Scientist: The target is an N-acetylmuramoyl-L-alanine amidase from Bacteroidota: MKRVWWIVAALTALAIGGTMTTIKIDNIVASLPKGKGAYKRRTLSSITGIVVHHSAADSGTPTAIANYHISRGWPGIGYHFVISPDGTVNQTNDLESISYHVGYYNTTYVGICLIGHLSKHPPTPLQMDSLRGVIKHVKSTVGKELVVKGHRDLAATECPGNMMDLKKI

The starting design is a 63-residue minibinder: MPPFYDPDSPEFEKKFEKLVEKAEKSGEEKDVYLAMSFYYAAYPPSNIPEEKLDDPNFHFALY

Predicted starting complex, target first:
């Protein structure tokens, strides 16, 4: 009785600690290049979904993406999070920014971009772990369940690549 | 640095025609937005209609 109870309590404590989000998110919003203007704002409660993107290139950085999106006349990078092949997570916009990534659904979706050409190979295991962690983090921050979709589910694109398996999230 | 697509390529024309057909068939605003925003993604931002420059639902990345 007494030993079994301590073992159950220890396993419960370990499970609680193991299920806590320990994901490190490096918020780099302030350090990224900016274009003209600013993205319009939304409340967190207006967020209904998460959309997964890839960069369609195996190299690149949030700064390089920001400069490309600025060259299109945008206020900055369009994604809210960028996940590198080593699993590093950068936050690239506040969740309350209606940034440009998915067109008609921009007002209600959070965009997560995996660096890689995911029509040529799957995401790294570290990228998948980070993606799951970011999705959990966003759901927790918004305070509700959110749908998770691929970019091609909402727009005319092959993004996030056919080797990015959304069922493994 | 070119836009997402070459507007003179057969690939661009084929994708755009499919988007227009879908919008005509559905009559839904989302499909019209997709076709319009795809078309203008191949051109400099100065070509975008002024009323759409600040429309958050008009702009998307190809990736």
């Amino acid at each position: 009785m007494k030993r079994v109870w301590w073992i159950v309590a220890a396993l419960t404590a370990l499970a609680i600690g193991g299920t806590m989000t320990t994901i490190k998110i490096d918020n780099i919003v302030a350090s990224l290049p900016k274009g003209k203007g600013a993205y319009k704002r939304r409340t967190l409660s207006s967020i209904t979904g998460i959309v997964v993107h890839h960069s369609a290139a195996d190299s690149g950085t949030p700064t390089a993406i920001a400069n490309y999106h600025i060259s299109r006349g945008w206020p900055g990078i369009g994604y809210h999070f960028v996940i590198s092949p080593d699993g590093t997570v950068n936050q690239t916009n506040d969740l309350e920014s209606i940034s440009y990534h998915v067109g008609y659904y921009n007002t209600t979706y959070v965009g997560i971009c995996l660096i890689g050409h995911l029509s040529k190979h799957p995401p790294t295991p570290l990228q998948m772990d980070s993606l799951r962690g970011v999705i959990k983090h966003v759901k927790s921050t918004v305070g509700k369940e959110l749908v998770v979709k691929g970019h091609r589910d909402l727009a005319a694109t092959e993004c996030p690549g056919n080797m990015m398996d959304l069922k493994k999230i | 640095m070119p836009p997402f697509y070459d507007p003179d390529s057969p690939e661009f024309e084929k994708k755009f025609e499919k988007l227009v057909e879908k919008a005509e068939k559905s009559g839904e605003e989302k499909d019209v937005y997709l076709a319009m925003s795809f078309y203008y993604a191949a051109y400099p931002p100065s070509n975008i209609p002024e009323e759409k420059l600040d429309d958050p639902n008009f702009h998307f990345a190809l990736y």

What is the site like?

Colleague: It is mostly loops. The binder's tail, residues 54 to 63, runs along the target's Tyr100 to Thr107 and ends by its His53, Tyr79 and His151. The binder's helices meet the target's Tyr104, Ala155 and Ala156. All structures and binding outcomes here come from a prediction model, not from measurement.

Scientist: The first round puts leucine in place of the binder's Tyr63. What does the tyrosine touch?

Colleague: It rests against the target's His54, Ser55 and Ala56, while its backbone hydrogen-bonds to His53, Tyr79 and His151. With leucine, computed binding goes down. The His151 bond disappears, and only Ala56 remains of the packing, so leucine probably fills this spot too poorly.

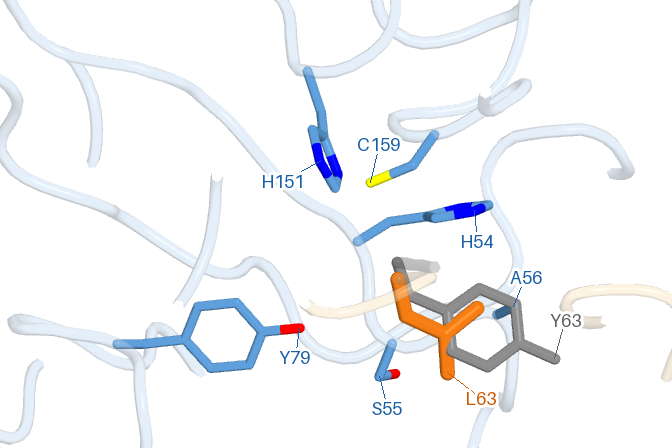
Leucine in place of Tyr63 near the target's His54, Ser55 and Ala56, with the old side chain gray, the new one orange and target residues blue. The close-ups each come from a single predicted structure, whose polar contacts are dashed; a bond that most other predictions lack is treated as absent in the text.

Scientist: And valine in place of Leu19, which leans on the target's Ala156 from the first helix?

Colleague: Computed binding drops. Valine only grazes Ala156, and is likely too short to maintain that hydrophobic contact.

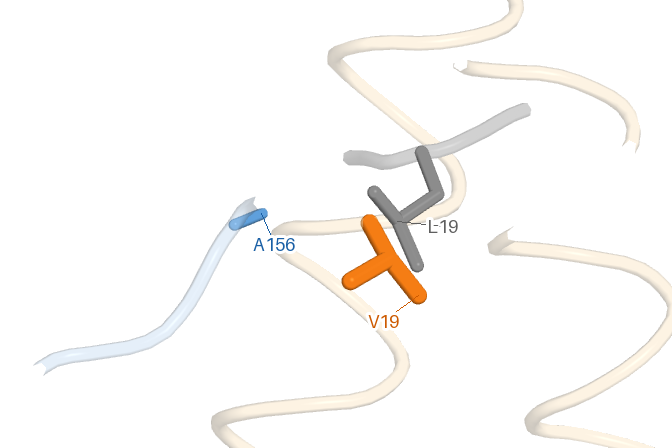
Valine in place of Leu19, beside the target's Ala156.

Scientist: What about leucine in place of Pro45, together with glycine in place of Pro56?

Colleague: Pro45 lies against the target's Arg72. Pro56 nestles among its Lys40, Ile98 and Thr107, with a backbone bond to Asn106. Computed binding falls sharply, and the model cannot place the binder reliably. Removing two prolines may loosen the loops, but neither mutation can be blamed individually.

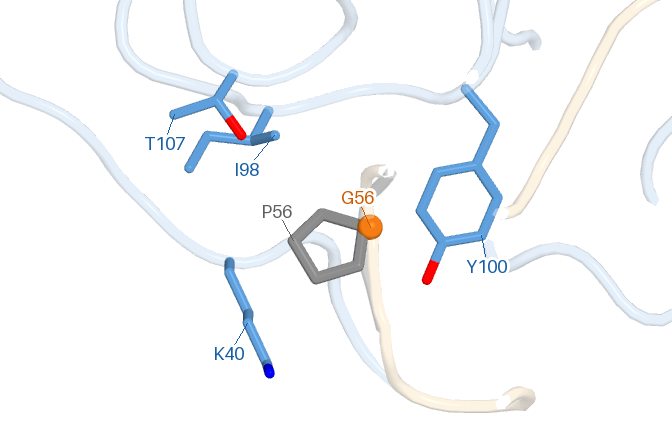
Glycine in place of Pro56, with the target's Lys40, Ile98, Tyr100 and Thr107.

Scientist: Next come valine in place of His59 and isoleucine in place of Phe60.

Colleague: His59 sits against the target's Trp74 and Tyr100, its backbone bonded to Gly103 and Asn106, while Phe60 covers Val102. Computed binding goes far down, leaving no trustworthy pose. These branched side chains may fit badly where flat rings lay, though their effects cannot be separated.

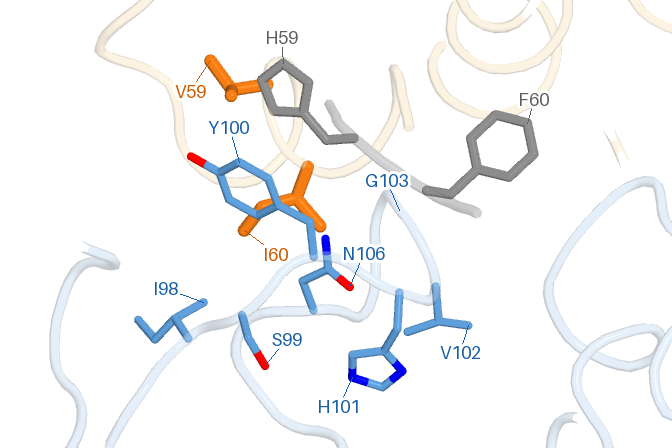
Valine in place of His59 and isoleucine in place of Phe60, overlaid on the earlier pose by the target's Ile98 to Gly103 and Asn106.

Scientist: How about tryptophan in place of Phe4, plus asparagine in place of Asp8?

Colleague: Phe4 touches the target's Arg72, and Asp8 has no lasting partner. Computed binding goes up, making this the running best. Trp4 lies on a different patch, the target's Ala156, Thr157 and Glu158, and the binder's Lys15 also reaches Ala156. Asn8 makes no stable contact. The larger ring is a plausible cause, but this round tests only the pair.

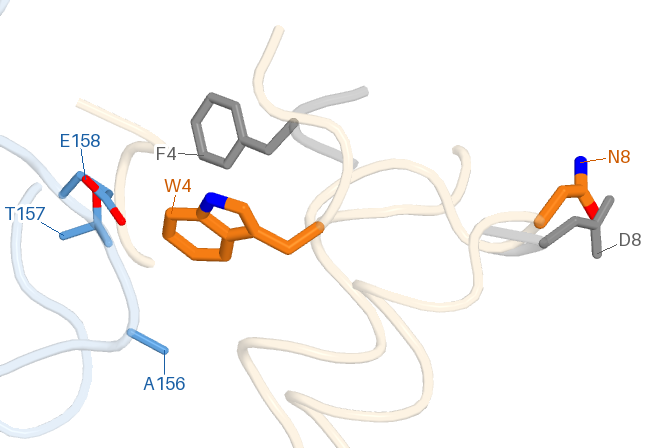
Tryptophan in place of Phe4 and asparagine in place of Asp8, with the old binder overlaid on the new pose by the target's Ala156, Thr157 and Glu158.

Scientist: Building on that, what does aspartate do in place of Pro45, next to the target's Arg72?

Colleague: It lowers computed binding. Asp45 still touches Arg72 and adds a hydrogen bond to the target's Trp74, but the binder's Tyr43 loses its backbone bond to Arg72. Proline's stiffness may matter more than an extra polar contact.

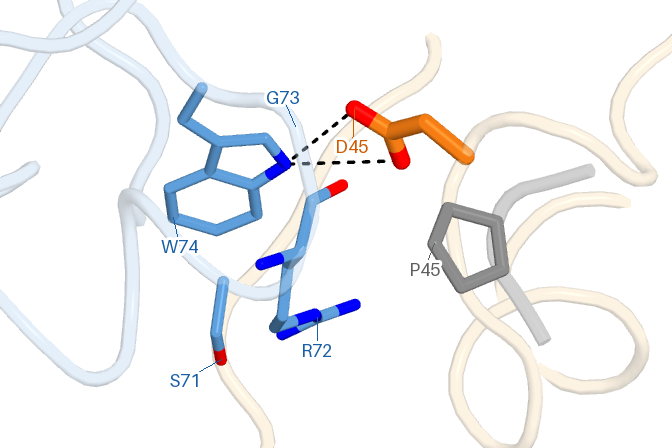
Aspartate in place of Pro45, with the target's Ser71 to Trp74.

Scientist: Then isoleucine in place of Leu34, with glycine in place of Pro44?

Colleague: Leu34, on the second helix, presses on the target's Ala155 and Ala156, while Pro44 just brushes Arg72. Down goes computed binding. Ile34 only skims the target's Leu154 and Ala156, Gly44 has no regular contact, and the binder's Tyr43 again loses its bond. Either mutation could be responsible.

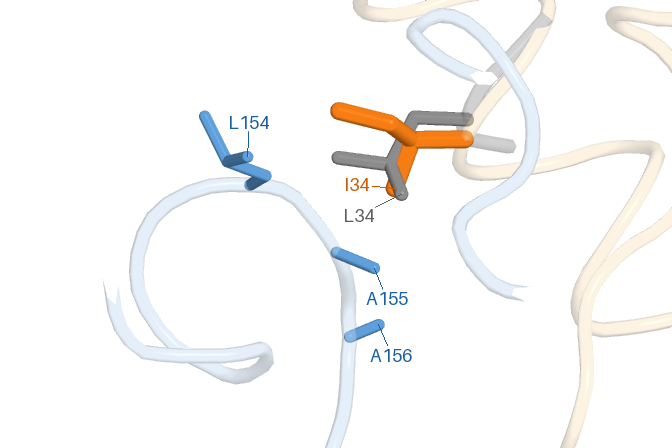
Isoleucine in place of Leu34, with the target's Leu154, Ala155 and Ala156.

Scientist: What happens with phenylalanine in place of both Tyr40 and His59?

Colleague: Tyr40 hardly reaches the target's Arg72, whereas His59 has its seat on Trp74 and Tyr100. Computed binding plunges, and no dependable pose emerges. An aromatic ring alone may not suffice at 59, although the other mutation clouds that inference.

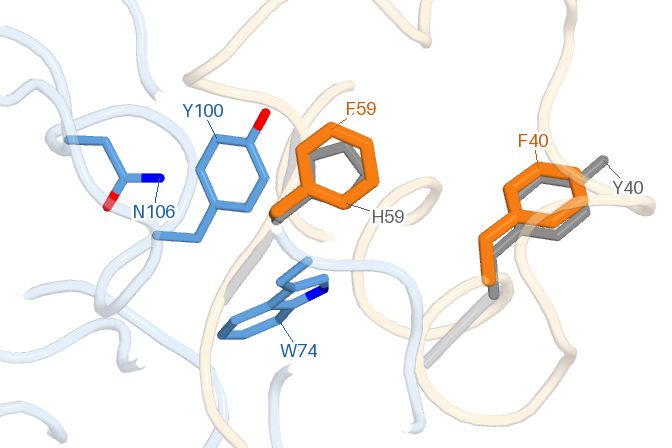
Phenylalanine in place of Tyr40 and His59, with the target's Trp74, Tyr100 and Asn106.

Scientist: Suppose the only mutation is glycine in place of Pro44, which lightly touches the target's Arg72.

Colleague: Computed binding decreases. That light contact goes, as does the bond from the binder's Tyr43 to Arg72. Proline restricts the backbone and glycine frees it, so Pro44 probably helps by shaping the loop.

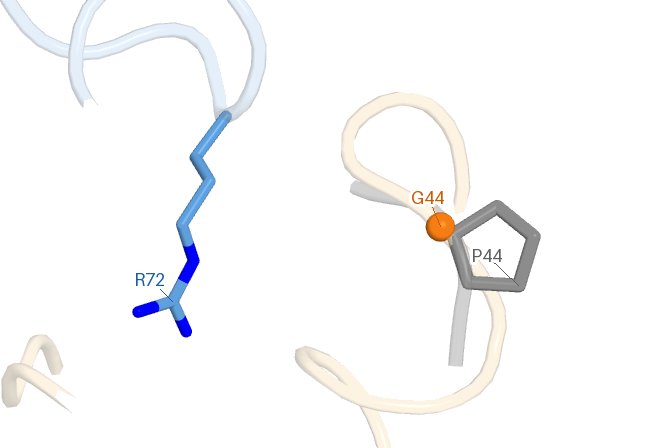
Glycine in place of Pro44, near the target's Arg72.

Scientist: And phenylalanine in place of Trp4, which lies across the target's Ala156 to Glu158?

Colleague: Computed binding goes down. Phe4 settles by the target's Tyr68 and Arg72 instead. Since Asn8 is still present, this isolates a benefit from tryptophan, whose broader ring seems to suit the Glu158 patch.

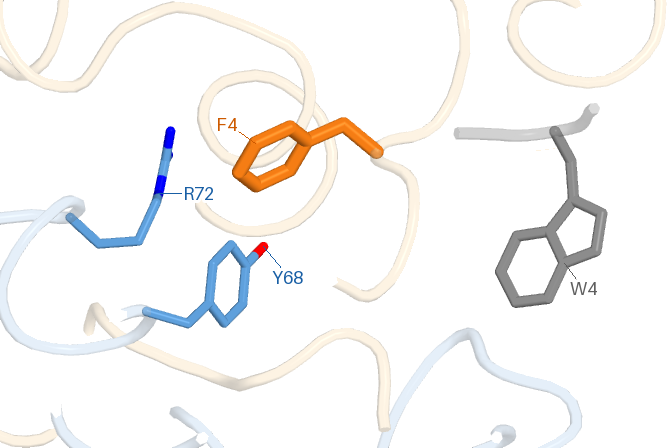
Phenylalanine in place of Trp4, with the old binder overlaid on the new pose by the target's Tyr68 and Arg72.

Scientist: Take threonine in place of Ala61, whose backbone pairs with that of the target's His101.

Colleague: The result is lower computed binding. Thr61 keeps that pairing, adds another bond, and touches the target's His69, Trp74, Tyr79 and His101. Yet the binder's Trp4 leaves the target's Glu158, and its Pro56 leaves the target's Ile98. The added bulk may nudge the binder out of position.

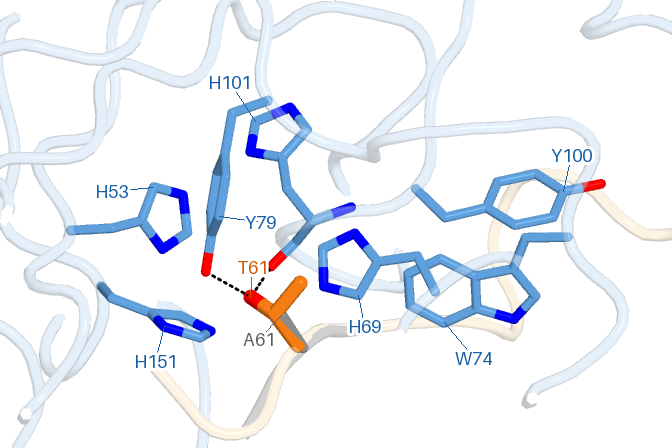
Threonine in place of Ala61, among the target's His69, Trp74, Tyr79 and His101.

Scientist: What of isoleucine alone in place of His59, against the target's Trp74 and Tyr100?

Colleague: Computed binding drops steeply, with no credible placement of the binder. This time position 59 alone accounts for it. All three replacements tried are nonpolar, suggesting that the spot favors histidine's compact, polar ring.

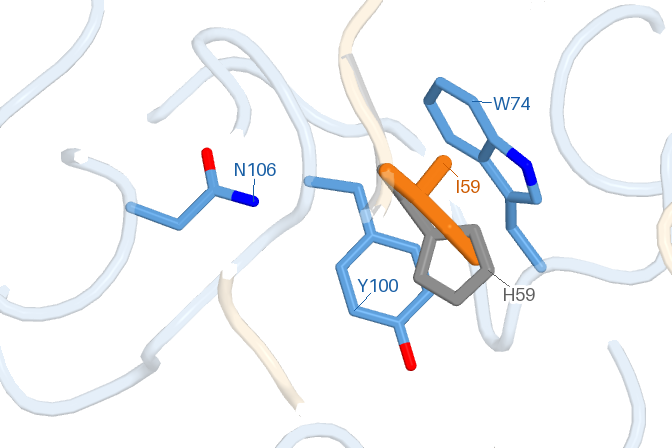
Isoleucine in place of His59, with the target's Trp74, Tyr100 and Asn106.

Scientist: And isoleucine alone in place of Leu34, which sits on the target's Ala155 and Ala156?

Colleague: Computed binding rises, and Ile34 joins the running best. It makes only glancing contact with the target's Leu154 and Ala156, so its own packing does not explain the gain. The binder's Tyr5 acquires a hydrogen bond to the target's Thr157, perhaps through a small shift. The earlier paired loss now points to Gly44.

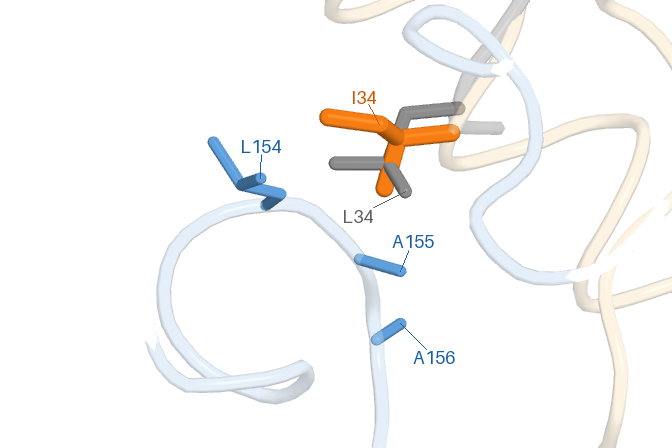
Isoleucine in place of Leu34, beside the target's Leu154 to Ala156.

Scientist: Now phenylalanine in place of Leu62, whose backbone bonds to the target's Thr157?

Colleague: Up goes computed binding, and Phe62 is carried forward. The backbone bond stays, and the binder's Tyr5 gains one to the backbone of the target's Glu158. The ring may act indirectly, helping to position Tyr5.

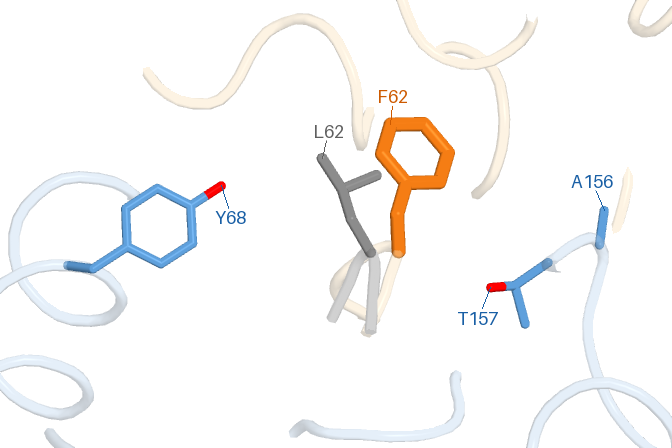
Phenylalanine in place of Leu62, with the target's Tyr68, Ala156 and Thr157.

Scientist: How does proline fare in place of Phe62, with its backbone bond to the target's Thr157?

Colleague: Computed binding declines. That bond survives, but the binder's Tyr5 loses its hold on the target's Thr157 and Glu158. A new salt bridge from the binder's Lys15 to Glu158 evidently does not compensate.

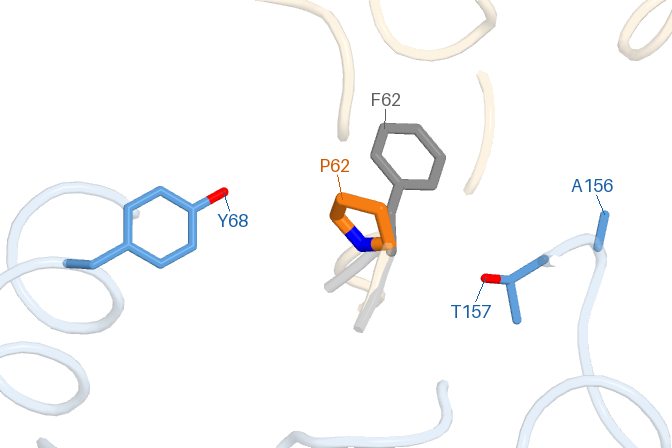
Proline in place of Phe62, with the target's Tyr68, Ala156 and Thr157.

Scientist: Consider arginine in place of Lys15, with methionine in place of Asp54.

Colleague: Lys15 grazes the target's Ala156, and Asp54's backbone bonds to its Lys40. Computed binding goes down a long way. Met54 keeps that bond and Arg15 forms a salt bridge with the target's Glu158, but the binder's Trp4 loses Glu158 and its Tyr5 loses the target's Thr157. Arginine may displace those rings, or removing a negative charge near Lys40 may hurt. The pair leaves this open.

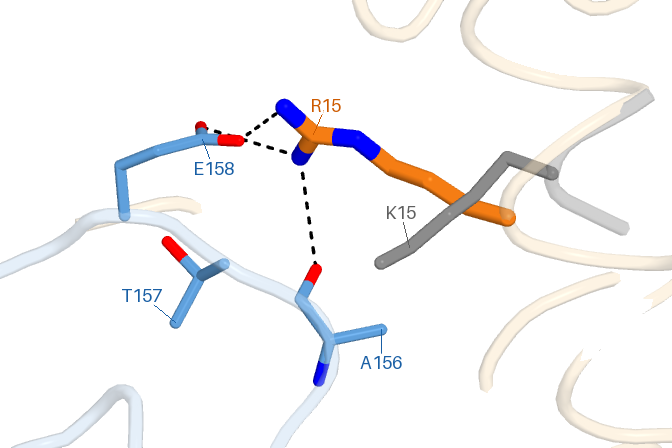
Arginine in place of Lys15, with the target's Ala156, Thr157 and Glu158.

Scientist: And methionine in place of Phe62, again at the bond to the target's Thr157?

Colleague: Computed binding is reduced. The bond persists, but the binder's Tyr5 no longer rests on Thr157 or bonds to the target's Glu158. Like leucine and proline, methionine seems to support Tyr5 less well than phenylalanine does.

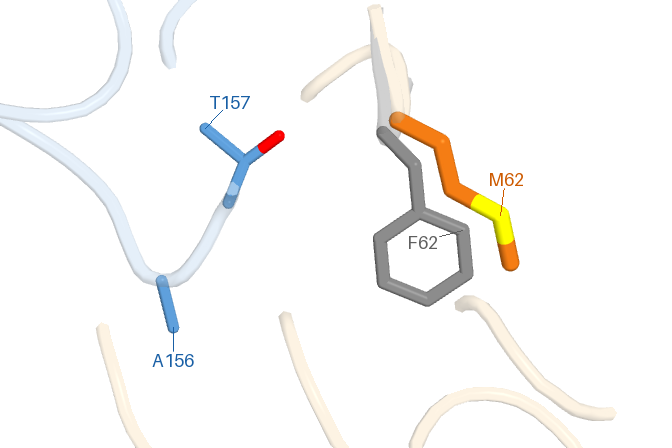
Methionine in place of Phe62, with the target's Ala156 and Thr157.

Scientist: Which design comes out best overall?

Colleague: The one carrying Trp4, Asn8, Ile34 and Phe62. Its computed binding is far above the start's, and its interface is predicted with confidence. Its sequence is: MPPWYDPNSPEFEKKFEKLVEKAEKSGEEKDVYIAMSFYYAAYPPSNIPEEKLDDPNFHFAFY

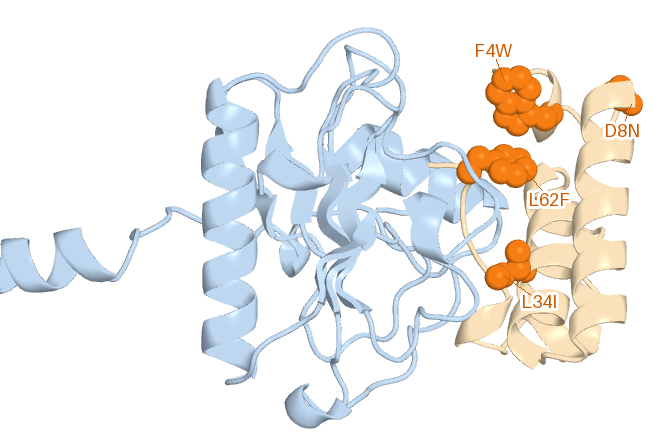
The final complex, with the target pale blue, the binder pale orange and side chains that differ from the start as orange spheres.

Scientist: So what does this target want from a binder?

Colleague: The predictions favor a tail anchored by backbone hydrogen bonds. It has histidine at 59 against the target's Trp74 and Tyr100, a small alanine at 61, and tyrosine at 63 against the target's His54 to Ala56. The binder's Pro56 and Phe60 also pack there, though neither is tested alone, and its Glu29, Lys30, Tyr33 and Asn57 surround the target's Tyr104.

Around the target's Ala156 to Glu158, the predictions favor tryptophan at 4, leucine at 19, isoleucine at 34 and phenylalanine at 62, with the binder's Tyr5 making hydrogen bonds. Near the target's Arg72, they favor prolines at 44 and 45. They argue against nonpolar replacements for His59, smaller side chains at 4, 19 or 63, and new contacts that come at the expense of the existing fit.